# Substitutions in a nanobody against an SMP-30/Gluconolactonase/LRE-like protein

The target is a bacterial SMP-30/Gluconolactonase/LRE-like region domain-containing protein.

Target sequence: MDRYEGKRLNRPNDVVCKSDGSLWFTDPGLRVPLAERELPYAGVYRIAADGVVTLMADCEYPNGLAFSPDERTLYVANTRWTAYIHAFELDAAGKVLRRRIFADMSSDEPDGVPDGMKVDVEGRVYCTGPGGTWVFAADGRRLGIIRTPEIPANLAFGGPDLKTLFFTARTSIYTLRVTTPGQPHPWYRVRKG

Starting nanobody, numbered sequentially: QVQLVESGGGSVQPGESLRLSCQASGRISDLFSVAWYRQAPGKQRELVARILSSGSTDYGDSAWGRFTISRDNTRNTVYLQMTSLNVEDTAVYYCNGLQPLEDDPEGADQYWGRGTQVTVSS

Co-folded model of the target and the binder:
């Protein structure tokens, strides 16, 4: 999908699937000069199961995104200019009810930006960023930074029990075992999770 | 080159209101976003509120429910209406403007005002 309301999307960057079958993706307008953009907004877009595309929220420089376990919150990493994570509170239909700054990721670290993001089954938010991968409680309190030899751009929970974190960096994939599993893909949920 | 000048700070008692103004020397419509930050002594600077060129607004936890950011393009000004002030709102409030670079889509200029002091005490 490369268009919204008949206009070309700028540069879609990341995507996540919701349990209702819709796809949610970010388009930051990355590397598209403002004068050349057909859409006025960098933002979060939703593709419904019937293919209809909707702008759900505009953003500064959105990239990584992930749902909370109950899908009532969508977290979006802001990658450039200012470093933070947005939280968008959603109703049952996916409409944005509130938007707020979930967490500040400002840092003096020379490398790393808010980029890839995942949420575990306890609601902890993992986001790559300056100096490593930042981990937050659901209330926005920073729990720590997982440091890897290279700053990763993205991460994933994997393994049969979803308790292995994989970090994708420029030259390597790093792994870490964790005690709380990541969320399964919505289509593989066995029962209420 | 944009200069941002804050005004409207002062001393008030708990429960009172203030309205801060941030006036731009260039066109405020050229800014992709305008934000209010604050810094209390000995604390990290924190985002209070942000307004995007679209009119969308974001609030930090400390501001939610009490503060409102708005923009008046005819006056070239962004406002922060603060209500129900308490002593923990005492800080220097800074206006920040962000303008993406035309020739480097990953880059932006950021502009900061000198700040305006807000003091809440009885």
């Amino acid at each position: 999908m490369d268009r919204y309301e008949g206009k070309r999307l700028n540069r879609p960057n990341d995507v996540v699937c919701k349990s209702d079958g819709s796809l949610w993706f970010t388009d930051p307008g990355l590397r598209v000069p403002l004068a050349e953009r057909e859409l006025p907004y960098a933002g979060v877009y939703r593709i419904a199961a019937d293919g209809v595309v909707t702008l759900m929220a505009d953003c500064e420089y959105p990239n990584g995104l992930a749902f909370s376990p109950d899908e009532r919150t969508l977290y979006v990493a802001n990658t450039r200019w200012t470093a933070y994570i947005h939280a968008f509170e959603l109703d049952a239909a996916g409409k944005v009810l509130r938007r707020r700054i979930f967490a500040d990721m400002s840092s003096d670290e020379p490398d790393g930006v808010p980029d890839g993001m995942k949420v575990d089954v306890e609601g902890r938010v993992y986001c790559t960023g300056p100096g490593g991968t930042w981990v937050f409680a659901a209330d926005g309190r920073r729990l720590g930074i997982i440091r890897t030899p290279e700053i990763p751009a993205n991460l994933a929970f994997g393994g049969p029990d979803l308790k292995t974190l994989f970090f994708t960096a420029r030259t390597s994939i790093y792994t870490l075992r964790v005690t709380t599993p990541g969320q399964p893909h919505p289509w593989y949920r066995v029962r209420k999770g | 080159q944009v200069q941002l000048v804050e005004s409207g700070g002062g001393s008030v008692q708990p429960g009172e209101s203030l309205r801060l103004s941030c006036q731009a020397s260039g066109r405020i419509s050229d800014l992709f976003s305008v934000a209010w930050y604050r810094q209390a002594p000995g604390k990290q600077r924190e985002l209070v509120a942000r307004i995007l060129s679209s009119g969308s607004t974001d609030y930090g936890d400390s501001a939610w429910g009490r503060f409102t950011i708005s923009r008046d393009n005819t006056r070239n000004t962004v406002y922060l209406q603060m209500t129900s002030l308490n002593v923990e709102d005492t800080a220097v409030y800074y206006c920040n403007g962000l303008q993406p670079l035309e020739d480097d889509p990953e880059g932006a200029d950021q502009y900061w005002g000198r700040g305006t002091q807000v003091t809440v005490s009885s």

All structures and binding effects here are computed predictions, not experimental findings.

## Round 1: P105->T and Q110->H

Are P105->T and Q110->H a good or bad idea for binding?

Prediction: Good; modelled affinity rises. This variant becomes the template, the best design so far, on which further substitutions are made.

Binder T105 gives up proline's contact with target R31, while H110 keeps glutamine's hydrogen bond to the target W81 backbone. The contacts do not explain the gain.

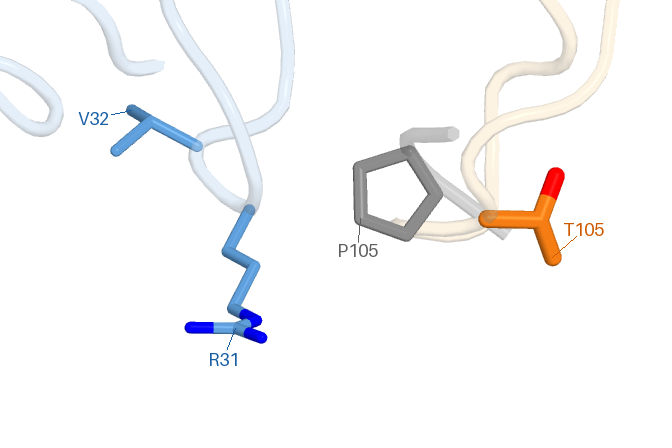
P105->T, with the old side chain gray, the new one orange, and target R31 and V32 blue. The close-ups each come from a single predicted structure, whose polar contacts are dashed; the text follows the consensus of the predictions, so the two can differ.

## Round 2: L52->M and A108->Y

Would L52->M and A108->Y compromise the binder's hold?

Prediction: Yes, probably severely. The template stays.

Binder M52 lies against target D58 and C59, where leucine made little contact, but Y108 loses alanine's fit against target W81. The pose shifts, and binder D61 loses its salt bridges to target R98 and R100. Tyrosine may be too bulky here.

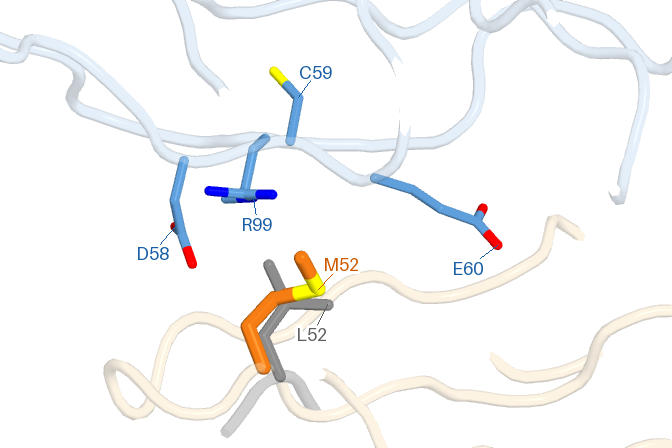
L52->M beside target D58, C59, E60 and R99.

## Round 3: D58->Y and G107->E

A colleague expects D58->Y with G107->E to bind more poorly than the template. Does it?

Prediction: No, it should bind more strongly, and it becomes the template.

Binder Y58 trades aspartate's salt bridge with target R99 for broad contact with target H86, F88, R99 and I101, plus a hydrogen bond to the target D58 backbone. Binder E107, like glycine, only grazes target W81. The pose also shifts, and neither substitution can claim sole credit.

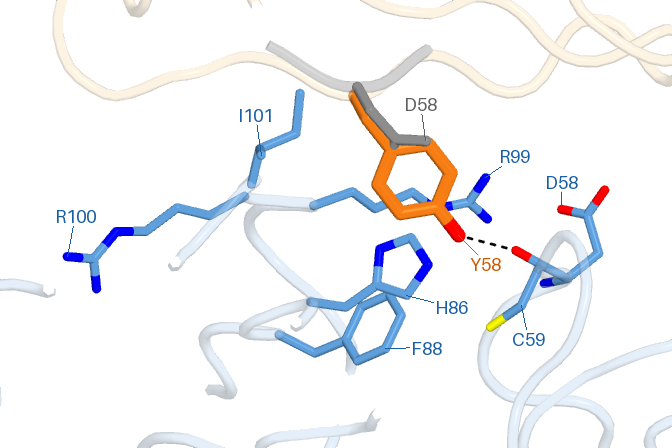
D58->Y among target D58, H86, F88, R99 and I101.

## Round 4: S56->K and T105->L

S56->K with T105->L: good move or bad?

Prediction: Bad; expected binding drops sharply, and both are discarded.

In the template, binder S56 hydrogen-bonds to target D58 and R99, and the binder T105 backbone to target W81. The variant cannot be placed reliably, so repulsion between lysine and target R99 is only a guess.

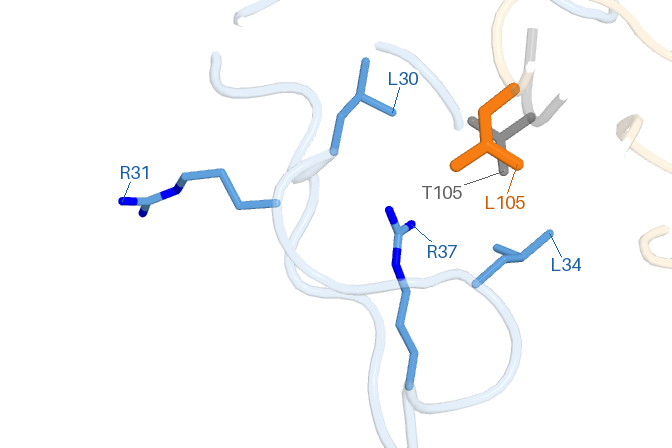
T105->L near target L30, R31, L34 and R37.

## Round 5: F32->S and Y59->A

Are F32->S and Y59->A likely to loosen the hold?

Prediction: Yes, it probably loosens. The template stands.

Binder F32 rests against target E60 and W81, a contact that serine seems too small to supply. Binder A59 loses tyrosine's backbone hydrogen bonds with target R99 and I101, suggesting that a larger side chain helps position this strand.

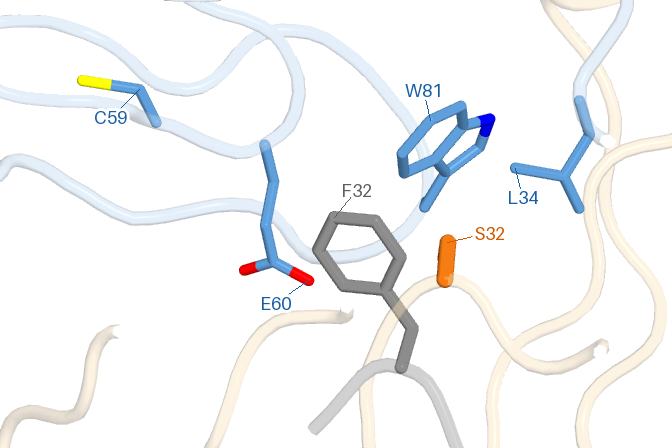
F32->S near target E60 and W81.

## Round 6: L52->F and S56->G

Is it true that L52->F with S56->G binds more poorly than the template?

Prediction: Yes, computed binding is weaker, so neither is kept.

Binder F52 covers target D58, C59 and E60 as leucine does, but G56 lacks the hydroxyl that bonds to target D58 and R99. The pose shifts and binder Y58 leaves target F88. Either the added bulk or the missing hydroxyl could be responsible.

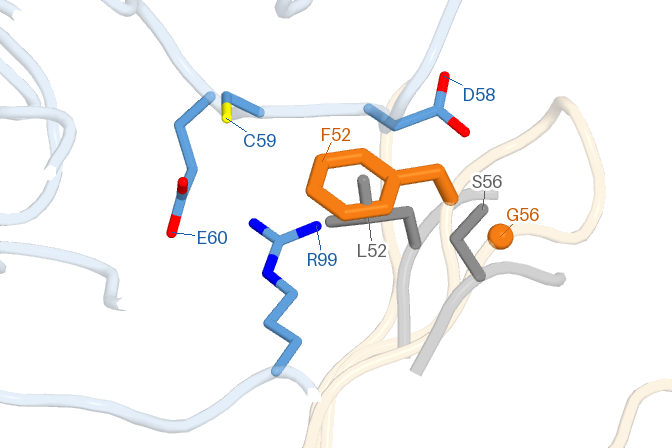
L52->F and S56->G beside target D58, C59, E60 and R99.

## Round 7: Y58->D and T105->P

Are the reversions Y58->D and T105->P a good or bad idea?

Prediction: Neither, really. Modelled binding holds steady, and the template stays.

Binder D58 regains its salt bridge to target R99 and hydrogen bond to target H86, perhaps offsetting the lost ring. Binder P105 keeps the backbone bond to target W81. Neither Y58 nor T105 therefore looks indispensable to the binder.

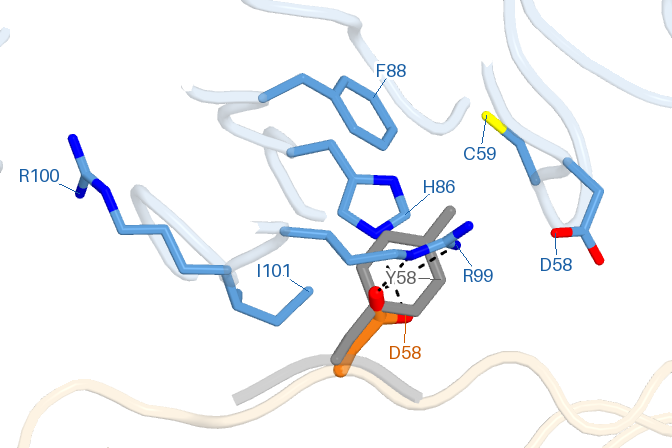
Y58->D among target H86, F88, R99 and I101.

## Round 8: S56->D and Y59->F

Would S56->D and Y59->F weaken the grip?

Prediction: Yes, most likely. Both are dropped.

Binder F59 preserves the backbone pairing with target R99 and I101. Binder D56 gains a salt bridge to target R99 but puts negative charge beside target D58. Neutral serine, which bonds to both, may better suit this spot between opposite charges.

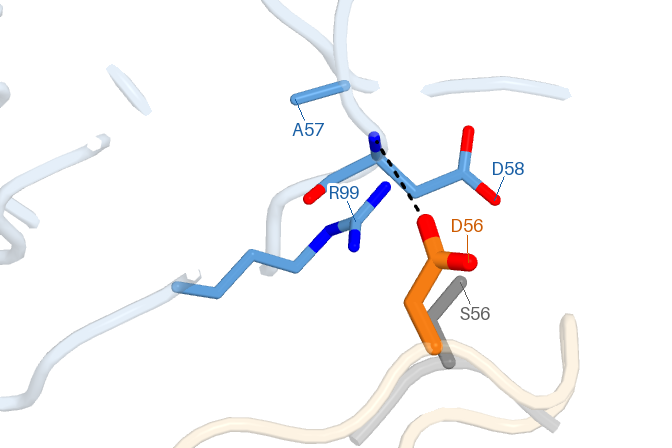
S56->D beside target A57, D58 and R99.

## Round 9: Y59->R and A108->V

A colleague suspects that Y59->R with A108->V weakens binding. Is that so?

Prediction: Yes, predicted binding is far weaker. The template is unchanged.

Binder V108 meets target W81 as alanine does. Binder R59 keeps the backbone bond with target I101 but loses that with target R99, and binder D61 parts from target R98. Arginine may be unwelcome along this arginine-rich target strand.

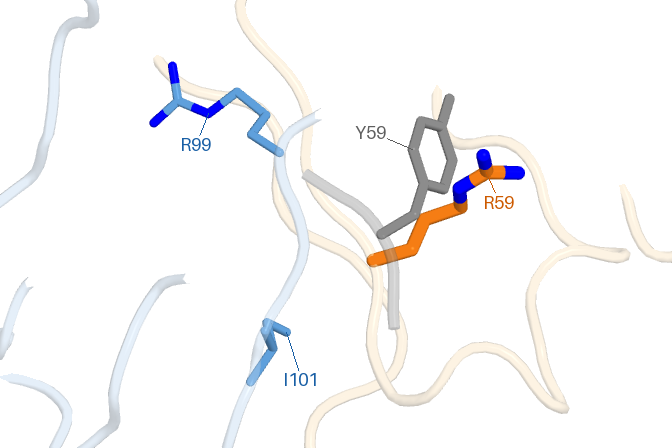
Y59->R beside target R99 and I101.

## Round 10: S33->H and E107->M

How about S33->H with E107->M: helpful or harmful?

Prediction: Neither; expected affinity is about the same, and the template stays.

Binder H33 leans on target E60 in place of serine's hydrogen bond, while binder F32 loses touch with that glutamate, possibly an even trade. Binder position 107 remains at the fringe of target W81 with either side chain.

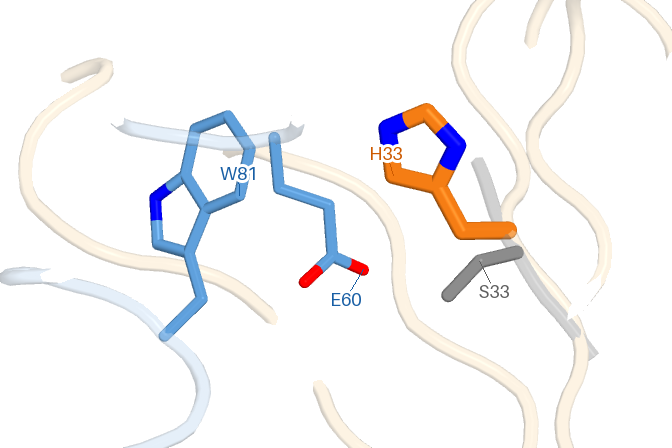
S33->H near target E60 and W81.

## Round 11: L52->V and T57->Y

Would the hold suffer with L52->V and T57->Y?

Prediction: Yes, probably greatly. Neither carries forward.

Binder V52 reaches target E60 but not D58 or C59, and binder Y58 and Y59 lose hydrogen bonds to the target backbone. Binder Y57, like threonine, only brushes target R99. Valine may be too short to support this part of the interface.

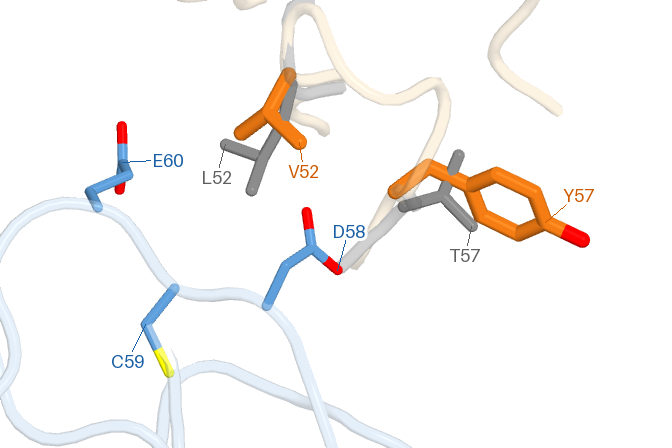
L52->V and T57->Y with target D58, C59 and E60.

## Round 12: Y58->M and A108->M

Does Y58->M with A108->M bind less well than the template, as a colleague thinks?

Prediction: Yes, far less well in the model. Both are set aside.

Binder M58 touches target Y84, H86 and I101 but loses tyrosine's hydrogen bond and its reach to target F88 and R99. Binder M108 still meets target W81, though binder P100 no longer does. Either disturbance could matter.

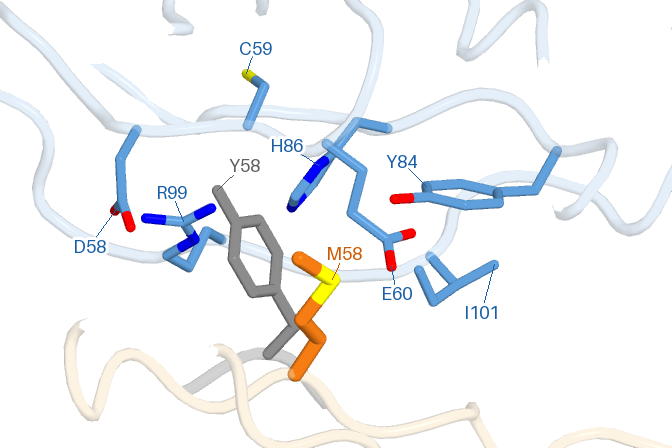
Y58->M among target Y84, H86, R99 and I101.

## Round 13: L52->N and T105->H

L52->N and T105->H: good or bad for binding?

Prediction: Bad; computed affinity falls steeply. The template stands.

Binder H105 retains the backbone bond to target W81. Binder N52 hydrogen-bonds to target D58 but gives up leucine's packing across target D58, C59 and E60. Although acidic, this patch may prefer a nonpolar partner lying along it.

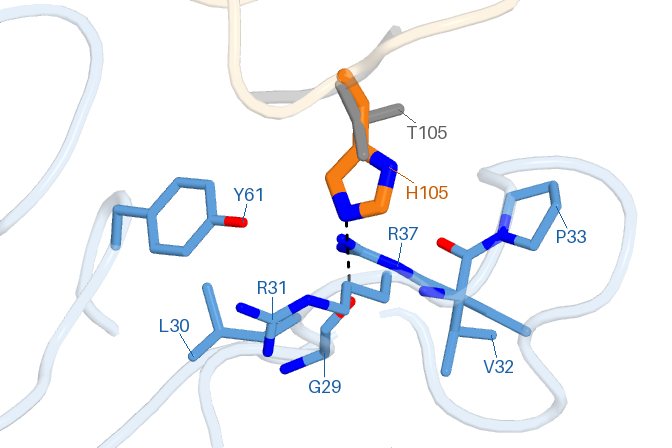
T105->H near target R31, V32, P33 and R37.

## Round 14: F32->Y and R50->N

Might F32->Y and R50->N compromise the grip?

Prediction: Yes, they probably do, so neither is adopted.

Binder Y32 keeps the ring's contacts and adds a hydrogen bond to the target C59 backbone. Binder N50 replaces arginine's salt bridge to target E60 with a hydrogen bond and loses target Y84. The lost charge pairing plausibly outweighs the addition.

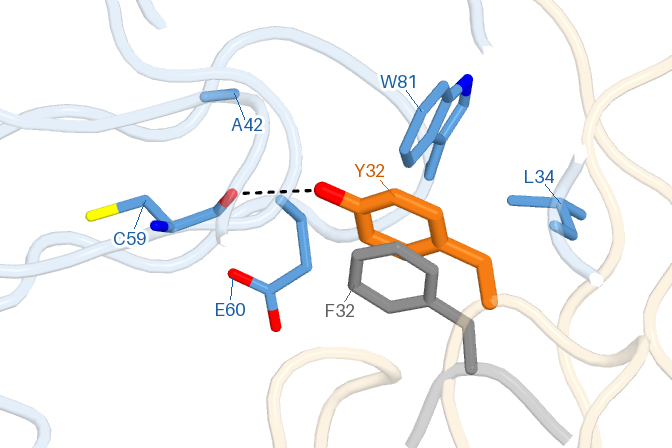
F32->Y near target C59, E60 and W81.

## Round 15: S33->D and Y58->R

Is it fair to expect poorer binding from S33->D with Y58->R?

Prediction: Yes, far poorer binding is expected. The template stays.

No dependable pose emerges, so the new contacts are unknown. In the template, binder S33 bonds to target E60 and binder Y58 lies against target R99, so each substitution could bring like charges together.

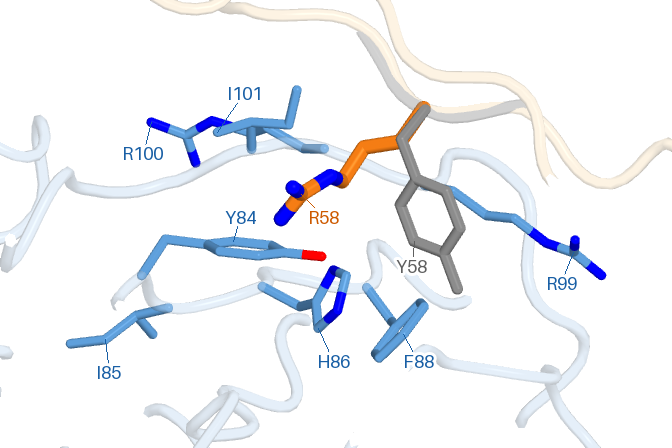
Y58->R laid onto the template's pose, near target H86, F88, R99 and I101.

## Round 16: S54->K and T57->E

Is S54->K with T57->E a good or bad idea?

Prediction: Good; modelled affinity rises, and this becomes the template.

Binder K54 exchanges serine's hydrogen bond to target D58 for contact with target Y41, whose ring can suit lysine's long chain. Binder L47 also gains contact with target Y84. Binder E57, like threonine, hardly meets target R99, though their opposite charges may help. The two substitutions' effects cannot be separated.

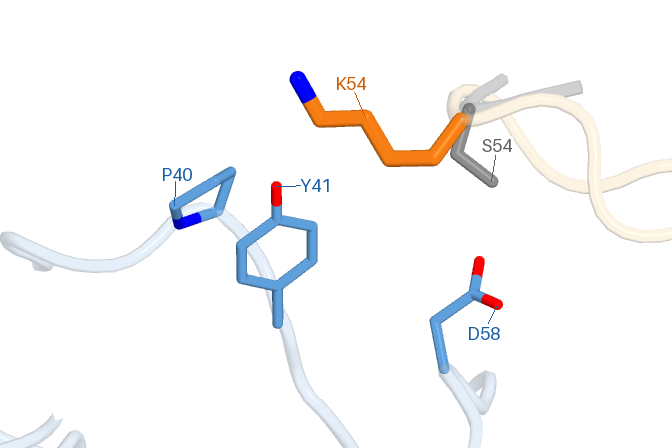
S54->K beside target P40, Y41 and D58.

## Round 17: L98->D and E102->L

Would L98->D and E102->L loosen the binder's hold?

Prediction: Yes, that is likely. Neither is kept.

Binder D98 gains a hydrogen bond to target T82, but loses leucine's contact with target W81 and sits near the like charge of target E60, probably a poor exchange. Binder L102 loses only glutamate's faint contact with target P33 and L34.

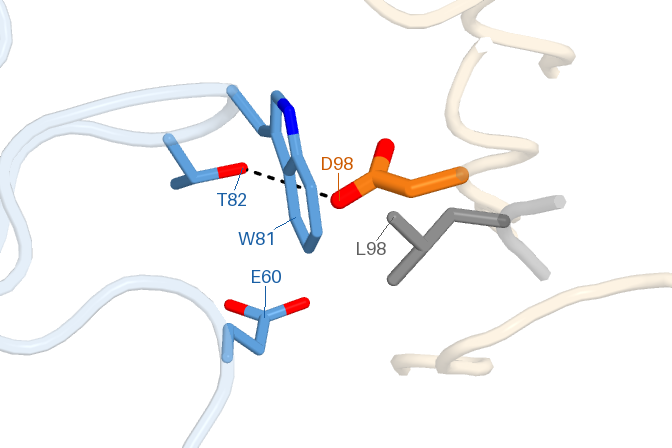
L98->D among target E60, W81 and T82.

## Round 18: Y58->M and H110->Y

A colleague thinks Y58->M with H110->Y binds more poorly than the template. True?

Prediction: Yes, computed binding is much weaker. The template stays.

Binder Y110 keeps histidine's bond to the target W81 backbone and adds packing there. Binder M58 again loses tyrosine's hydrogen bond, and binder Y59 again unpairs from target R99. The echo of round 12 implicates methionine without isolating it.

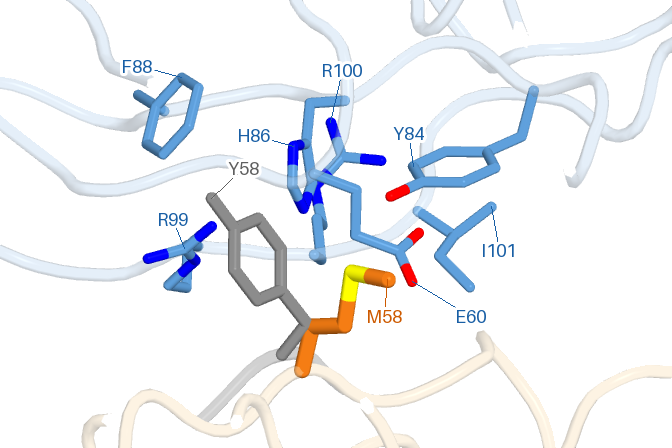
Y58->M among target Y84, H86, F88, R99 and I101.

## The resulting design

The best design is the round 16 template, carrying S54->K, T57->E, D58->Y, P105->T, G107->E and Q110->H. It is predicted to bind far better than the start, with a confidently modelled interface.

Final sequence: QVQLVESGGGSVQPGESLRLSCQASGRISDLFSVAWYRQAPGKQRELVARILSKGSEYYGDSAWGRFTISRDNTRNTVYLQMTSLNVEDTAVYYCNGLQPLEDDTEEADHYWGRGTQVTVSS

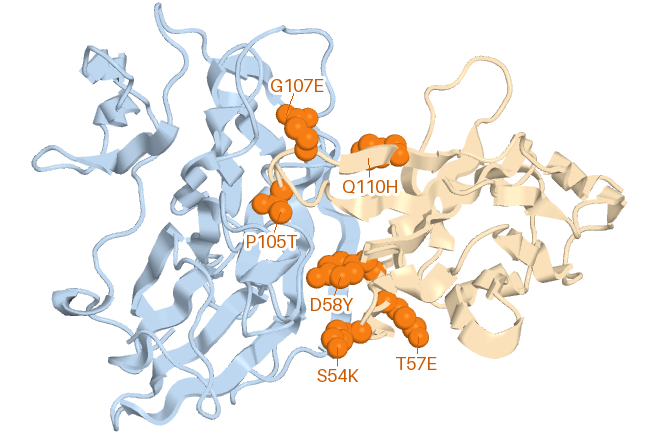
The final complex, with the target pale blue, the binder pale orange and the substituted side chains as orange spheres.

## What this target wants from a binder

Because substitutions come in pairs, preferences at single positions are inferences. Around target D58, C59 and E60, the predictions favor a binder with leucine at 52, positive arginine at 50 and small, neutral serine at 56. Binder position 33 tolerates serine or histidine, and lysine at 54 reaches target Y41.

Along target R98 to I101, they favor backbone pairing through an aromatic residue at binder position 59, with binder D61 supplying salt bridges. Binder position 58 does best with tyrosine or aspartate, which both combine packing with hydrogen bonding.

Around target W81, they favor a nonpolar surround of binder F32, L98, P100 and small A108. Binder T105 and H110 add hydrogen bonds, and binder E106 pairs with target R31 and R80.

The predictions argue against binder acids at 33 or 98 near target E60, either charge at 56, arginine at 58 or 59, methionine at 58, larger residues at 108, and replacing leucine at 52.